# An antibody Fv against a bacterial DUF465 protein

The starting design is an antibody Fv lying across the helices of a bacterial DUF465 domain-containing protein.

Target: MSLSEEEIEQIKQKLAVLKIEHRDLDTAIGSLQQQAYVDQMQMRRMKKRKLFLKDMIHRLESMLIPDMPA

Starting design: VH: QVQLQESGPGLVKPSETLSVTCTVSGGSVKDDESGLGWIRQPPGKGLEWIGSILLLDLTLYNPSLKSRVTISVDTSKNQFSLKLSSVTAADTAVYYCARSEGEGAADEYDPGILAMDHWGQGTLVTVSS VL: DIQMTQSPSTLSASVGDSVTITCRASQSISKYLAWYQQKPGKAPKLLIYKASNLKSGVPSRFSGSGSGTEFTLTISSLQPDDFATYYCQQNLGSQMTFGQGTKLEIK

Folding the sequences together gives this model.
Amino acid sequence: MSLSEEEIEQIKQKLAVLKIEHRDLDTAIGSLQQQAYVDQMQMRRMKKRKLFLKDMIHRLESMLIPDMPA
Amino acid sequence: QVQLQESGPGLVKPSETLSVTCTVSGGSVKDDESGLGWIRQPPGKGLEWIGSILLLDLTLYNPSLKSRVTISVDTSKNQFSLKLSSVTAADTAVYYCARSEGEGAADEYDPGILAMDHWGQGTLVTVSS
Amino acid sequence: DIQMTQSPSTLSASVGDSVTITCRASQSISKYLAWYQQKPGKAPKLLIYKASNLKSGVPSRFSGSGSGTEFTLTISSLQPDDFATYYCQQNLGSQMTFGQGTKLEIK
Repeated sequence: MSLSEEEIEQIKQKLAVLKIEHRDLDTAIGSLQQQAYVDQMQMRRMKKRKLFLKDMIHRLESMLIPDMPA
Repeated sequence: QVQLQESGPGLVKPSETLSVTCTVSGGSVKDDESGLGWIRQPPGKGLEWIGSILLLDLTLYNPSLKSRVTISVDTSKNQFSLKLSSVTAADTAVYYCARSEGEGAADEYDPGILAMDHWGQGTLVTVSS
Repeated sequence: DIQMTQSPSTLSASVGDSVTITCRASQSISKYLAWYQQKPGKAPKLLIYKASNLKSGVPSRFSGSGSGTEFTLTISSLQPDDFATYYCQQNLGSQMTFGQGTKLEIK
């Protein structure tokens, strides 16, 4: 599959944004887990979003890897 | 419950543009955790992925169709559409719209963004003179 | 581009048998593989996502395994309702490529 240079750049830009959100969310989850009382519904929503970001980042990174010869 | 319904012309003449619209109910086309897709199946043959929209605006197309395909979203009508130009008899198929939505266990969410868990019933489009 | 090869193309079996369908990817797709069942005149139905996760409402006699390039769908104790066509789909690359299908027929 050949992606155009424009499509590759779009993917790289989206990847950068997702990685920042994932990192910030990971930090926020870690901070909340250290508190004596944690809103379990908030924690569940944050962890759900983190899983989505992880999977999408993995997918986008895969799109940027050239196919290997057979 | 998310439901999808295709609507399209049934019959298209060679060299013209095939257009199919998918109406989504019980869910939103503005959900960046959901993927939207078009898949087709020629009579008696296998499934062929046409294209998908991820993250609301990242559109990916099957390379064999890419020069002739456009997928678009109309958020005001909660619809997404497929246009395929310059059709031939080889484009005769059942056209499906599909949507991915995450599913997880009670204690965690495991998004199935990439797996299509909601499908329309399909609409046959025949290319004939 | 990632090629998906299913085997066998056609499989004959009897009610009560256990069968295995294999899907091979031309390069690693990690765990990002889905299995679908399709009956004549109907849309495909998602059975398994991320290689091994059973979709809610799908009977437990369906199971998936594998990672990387080799994946299997196993159907234990076949029921009449299981005779259908099965497709794998990779969900990692820039295409969402389907295998060519495996038709499971009653012997």

Numbering is sequential along each chain. Binder residues carry VH or VL, and unlabelled residues are the target's. All structures and binding changes here come from computation, with nothing measured in a lab.

In CDR-H2, VH Leu55 packs against Lys14, Leu18, Phe52 and Met56, while VH Asp57 and VH Leu58 meet the stretch from Gln10 to Lys14. CDR-H1 forms salt bridges with Arg49, CDR-H3 reaches Leu51, Phe52 and Arg59, and the VL loops cover Asp55 through Met63. Each trial mutates the best design so far, called the reference.

## The CDR-H1, CDR-H2 and VL contacts

Trial 1 puts asparagine in place of VH Asp32, threonine in place of VH Leu60, glutamate in place of VL Leu92 and tyrosine in place of VL Gly93. With these, the binder is predicted to bind far worse. The original residues supply a salt bridge to Arg49, packing on Met63, and backbone hydrogen bonds to Arg59. The variant has no reliable pose, so the damage cannot be localized.

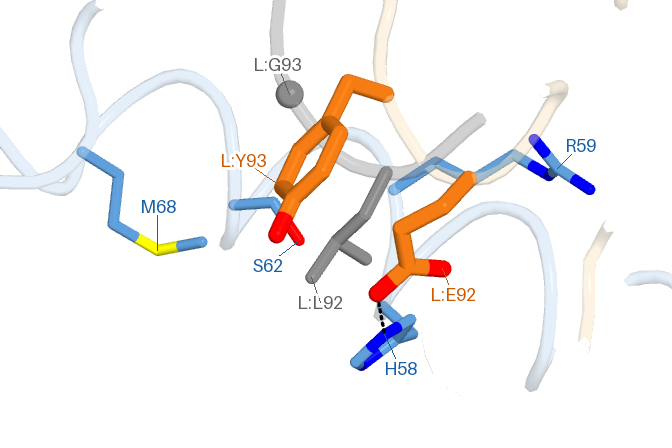
Glutamate in place of VL Leu92 and tyrosine in place of VL Gly93 near His58, Arg59 and Ser62, with old side chains gray, new ones orange and target residues blue. The close-ups each come from a single predicted structure, whose polar contacts are dashed; the discussion ignores those that don't recur across predictions.

Trial 2 has lysine in place of VH Asp32, glycine in place of VH Leu55, isoleucine in place of VL Tyr32 and methionine in place of VL Leu92. According to the prediction, it binds worse than the reference. The Arg49 salt bridge gives way to neighboring positive charges, and glycine cannot fill the leucine's largely hydrophobic site. Both VL positions lose His58, and the pose shifts.

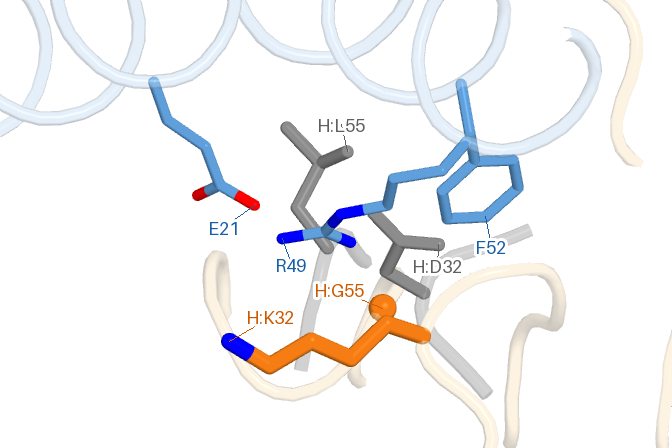
Glycine in place of VH Leu55 and lysine in place of VH Asp32 near Arg49 and Phe52, with the old binder laid onto the new pose.

Trial 3 uses threonine in place of VH Leu58, glycine in place of VH Ile113, asparagine in place of VL Tyr32 and arginine in place of VL Leu92. The combination makes for a much worse predicted binder. No dependable pose emerges. The replaced side chains pack on Ile11, Phe52 and His58, among others, so losing that much nonpolar surface is a plausible cause.

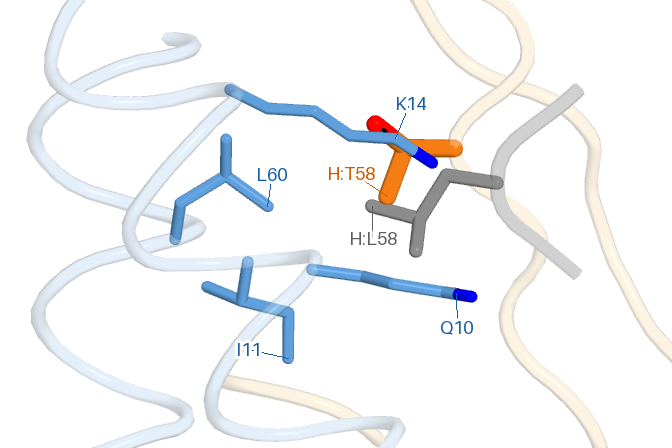
Threonine in place of VH Leu58, with Gln10, Ile11, Lys14 and Leu60.

Trial 4 brings phenylalanine in place of VH Asp32, asparagine in place of VH Leu60, and glycine in place of both VH Asp107 and VH Asp110. The modelled grip is weaker. Phenylalanine trades the Arg49 salt bridge for packing on Leu18, Arg49 and Phe52, and VH Gly110 removes a negative charge near Asp55. However, the asparagine loses Met63, and in the shifted pose VH Leu58 leaves Ile11 and Lys14.

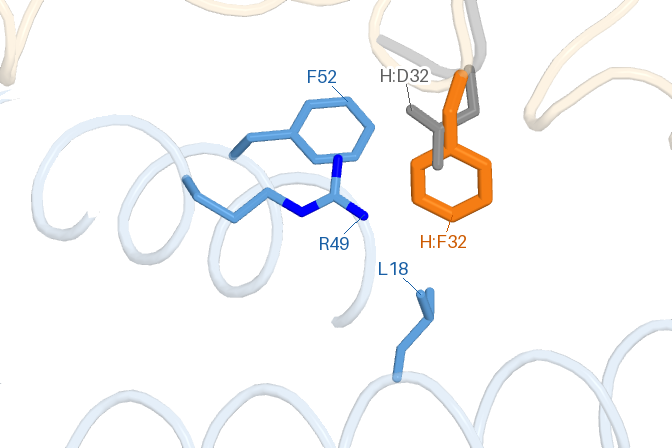
Phenylalanine in place of VH Asp32, with Leu18, Arg49 and Phe52.

## In and around CDR-H2

Trial 5 is leucine in place of VH Tyr61. For predicted binding, it is strongly detrimental. Neither residue touches the target steadily, so contacts do not explain this. The tyrosine may help support CDR-H2.

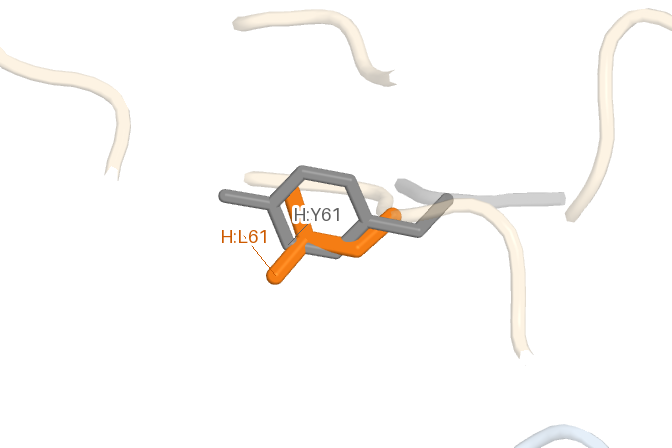
Leucine in place of VH Tyr61, with no target residue close enough to draw.

Trial 6 combines glycine in place of VH Asp32, histidine in place of VH Tyr61, glycine in place of VL Ser30 and asparagine in place of VL Ser94. The binder is expected to bind far worse. The mutations affect the Arg49 salt bridge and the packing of VL Ser94 on Leu3 and Met63, but the new pose is too uncertain to read. Given trial 5, losing VH Tyr61 could contribute.

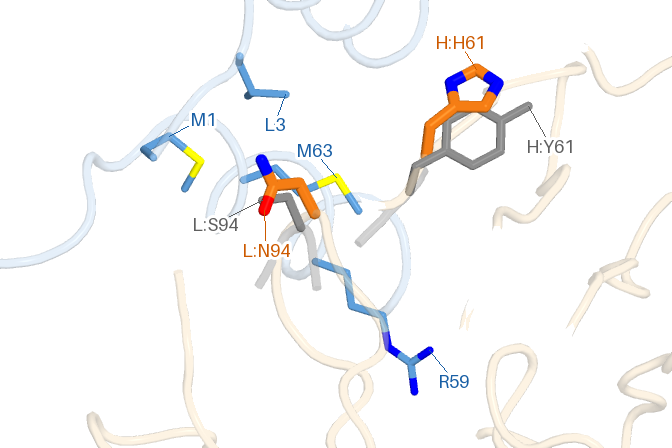
Asparagine in place of VL Ser94 and histidine in place of VH Tyr61, with Met1, Leu3, Arg59 and Met63.

Trial 7 puts tyrosine in place of both VH Leu55 and VH Asp110, aspartate in place of VH Leu58 and glutamate in place of VL Met96. The prediction has it binding worse than the reference. Locally it looks attractive: VH Tyr55 hydrogen-bonds to Glu21 and Arg49, VH Asp58 pairs with Lys14, and VH Tyr110 packs on Leu51, Phe52 and Asp55. But packing on Ile11 and Met56 disappears, and the binder shifts, separating VH Leu60 from Met63 and VH Lys66 from Glu7. Those losses apparently outweigh the gains.

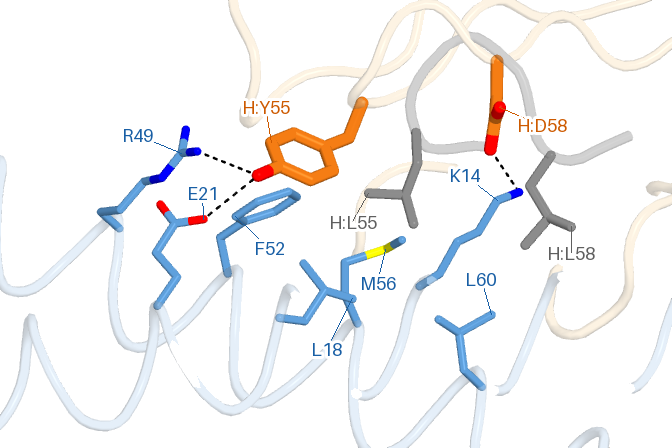
Tyrosine in place of VH Leu55 and aspartate in place of VH Leu58, with Lys14, Glu21, Arg49 and Phe52.

## The interface rim and the Ile11 patch

Trial 8 is aspartate in place of VH Tyr109, in CDR-H3. This makes for a better predicted binder and becomes the reference. The tyrosine only grazes Leu51 and the aspartate has no lasting contact, so there is no direct explanation. Extra negative charge may suit this lysine- and arginine-rich helix.

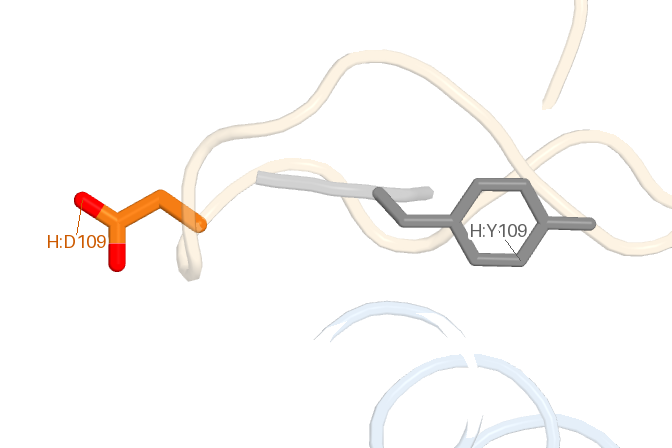
Aspartate in place of VH Tyr109, with the old binder laid onto the new pose and no target residue near enough to draw.

Trial 9 is aspartate in place of VL Ser30. The predicted grip is about the same, and the reference stays. Serine barely reaches His58, whereas aspartate hydrogen-bonds to it. VL Tyr32 loses its own bond to His58, so the change looks like an even exchange.

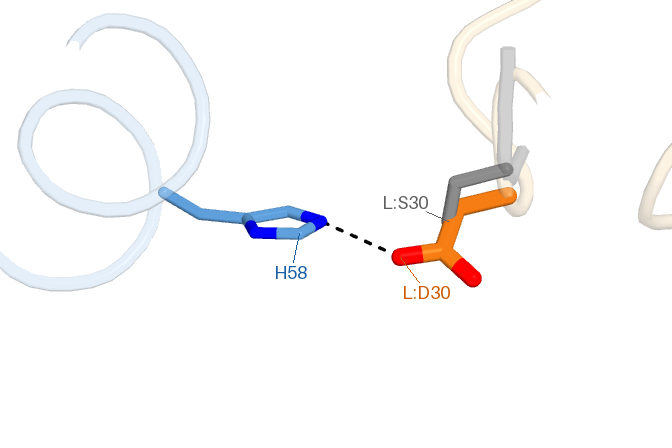
Aspartate in place of VL Ser30, beside His58.

Trial 10 is valine in place of VH Leu58. For computed binding, it is detrimental. In the current reference, leucine packs on Gln10 and Ile11. The shorter valine rests on Lys14 instead, and VH Asp57 loses its backbone hydrogen bond to Gln10. Leucine's reach and shape seem to matter beyond simple hydrophobicity.

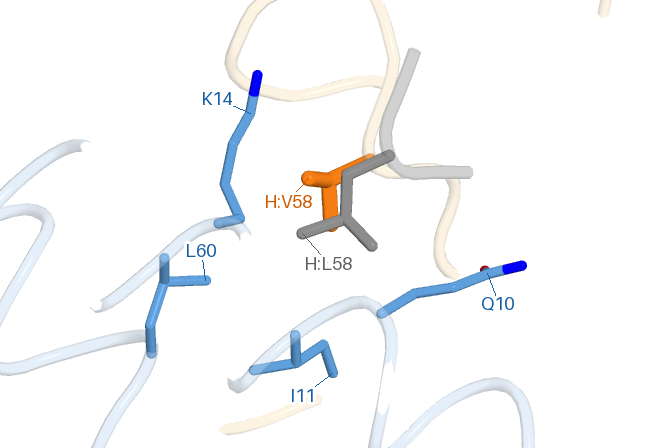
Valine in place of VH Leu58, with Gln10, Ile11 and Lys14.

## Around Phe52, Asp55 and Arg59

Trial 11 has isoleucine in place of VH Leu54, threonine in place of VH Pro111, phenylalanine in place of VL Tyr32 and leucine in place of VL Met96. The binder is predicted to bind better, and all four mutations carry forward. Threonine packs on Asp55, which proline only brushes. Phenylalanine gives up the hydrogen bond to His58 but packs on both His58 and Asp55, while the other two positions remain light contacts. VH Gly112 gains a backbone hydrogen bond to Asp55, and VH Glu108 pairs with the target's Lys50. A closer fit around Asp55 may explain the gain, though no mutation is isolated.

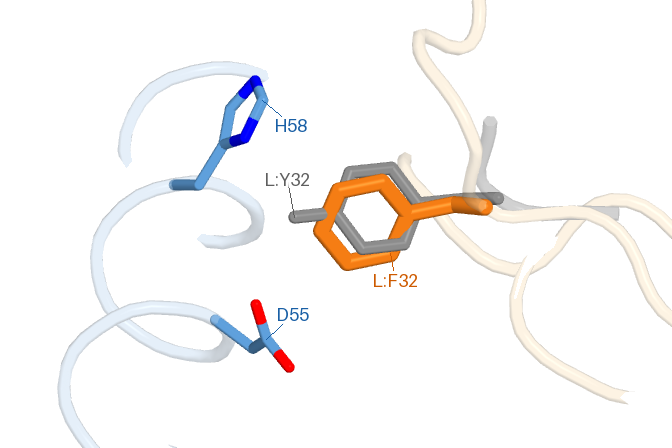
Phenylalanine in place of VL Tyr32, with Asp55 and His58.

Trial 12 is all in VH, with valine in place of Ser34, serine in place of Gly102, glutamate in place of Asp107 and glycine in place of Leu114. According to the prediction, it binds better, and it becomes the reference. VH Ser102 adds packing on Phe52, while VH Gly114 gives up packing on Asp55. The valine and glutamate make no steady contact. VH Leu55 trades Phe52 for Leu60 and a backbone hydrogen bond to Lys14. The backbone bond to Asp55 passes from VH Gly112 to VH Thr111, and the salt bridge to Lys50 goes. The benefit may come from the loops settling together.

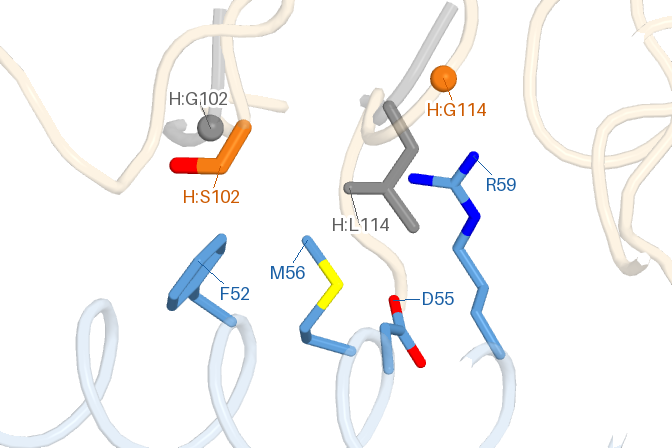
Glycine in place of VH Leu114 and serine in place of VH Gly102, with Phe52, Asp55 and Arg59.

Trial 13, again in VH, uses tyrosine in place of Leu55, isoleucine in place of Leu58, asparagine in place of Ile113 and arginine in place of Gly114. It makes for a worse predicted binder. Asparagine loses the isoleucine's packing on Phe52, Asp55, Met56 and Arg59. Arginine pairs with Asp55 but sits near the like-charged Arg59. As the pose shifts, VH Tyr55 loses Leu18, and VH Ile58 leaves Gln10 and Ile11, much as valine does.

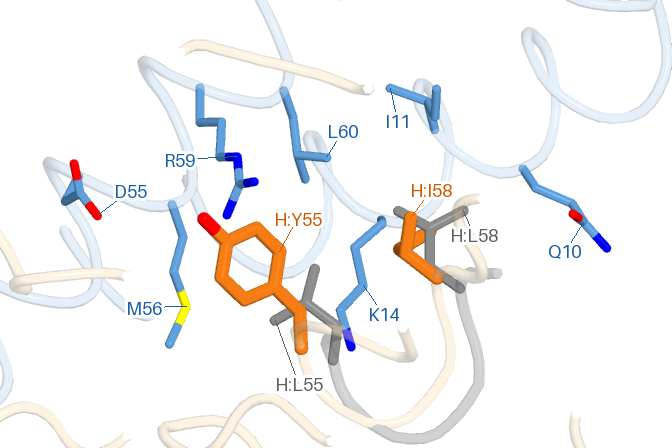
Tyrosine in place of VH Leu55 and isoleucine in place of VH Leu58, with Ile11, Lys14, Met56 and Leu60.

Trial 14 puts tyrosine in place of both VH Asp57 and VH Leu58, isoleucine in place of VH Ser102 and tryptophan in place of VL Asn91. The expected grip is far weaker. No trustworthy pose forms. The charge that pairs with Lys14 is gone and every replacement is bulkier, so crowding is also possible.

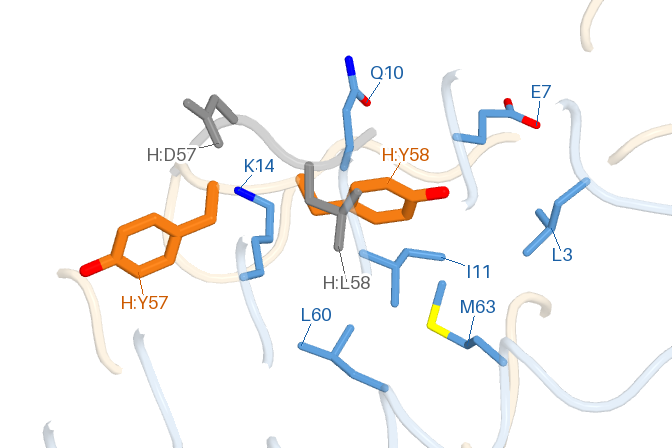
Tyrosines in place of VH Asp57 and VH Leu58, with Gln10, Ile11 and Lys14.

Trial 15 is valine in place of VL Asn91. For predicted binding, it is essentially neutral, and the reference stays. Both residues hydrogen-bond to Arg59 through their backbone, which probably explains the tolerance.

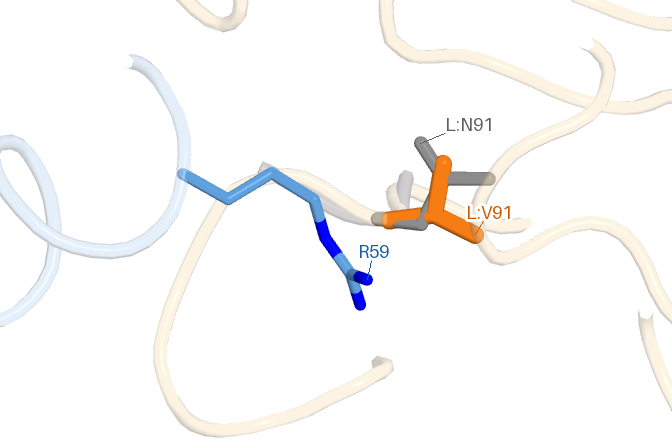
Valine in place of VL Asn91, beside Arg59.

## What the target wants

The best design comes from trial 12 and includes the mutations of trials 8 and 11. It has a confidently modelled interface and is predicted to bind far better than the start.

Final design: VH: QVQLQESGPGLVKPSETLSVTCTVSGGSVKDDEVGLGWIRQPPGKGLEWIGSIILLDLTLYNPSLKSRVTISVDTSKNQFSLKLSSVTAADTAVYYCARSESEGAAEEDDTGIGAMDHWGQGTLVTVSS VL: DIQMTQSPSTLSASVGDSVTITCRASQSISKFLAWYQQKPGKAPKLLIYKASNLKSGVPSRFSGSGSGTEFTLTISSLQPDDFATYYCQQNLGSQLTFGQGTKLEIK

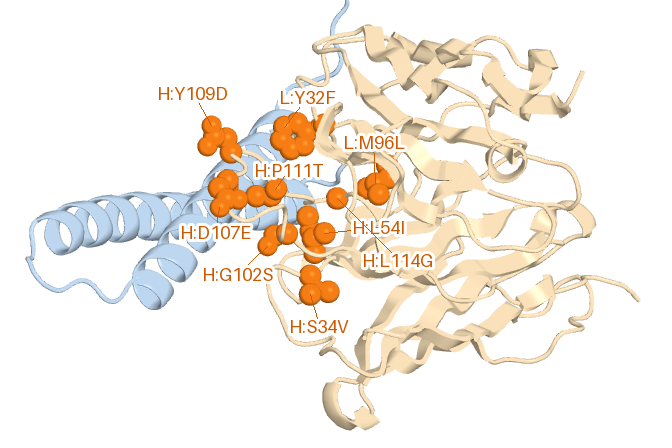
The final complex, with the target pale blue, the binder pale orange and side chains that differ from the start as orange spheres.

The predictions favor aliphatic packing on the target's helices: VH Leu58 on Gln10 and Ile11, VH Leu55 among Lys14, Leu18, Met56 and Leu60, VH Leu60 on Met63, and VH Ile113 on Phe52 and Met56. Acidic residues suit the basic side chains, with VH Asp32 and VH Glu33 at Arg49, VH Asp57 at Lys14, and VH Glu103 at Lys48. Aspartate is also preferred to tyrosine at VH 109, despite making no steady contact.

Around Asp55, His58 and Arg59, the favored arrangement is threonine at VH 111, an aromatic ring at VL 32, leucine at VL 92 and a backbone hydrogen bond from VL 91, with small residues at VH 102 and VH 114. Most of these preferences rest on combined mutations or retained contacts.

The clearest changes to avoid, each tested alone, are shortening VH Leu58 to valine and putting leucine in place of VH Tyr61. The predictions also disfavor combinations that gain new contacts while pulling CDR-H2 away from Ile11.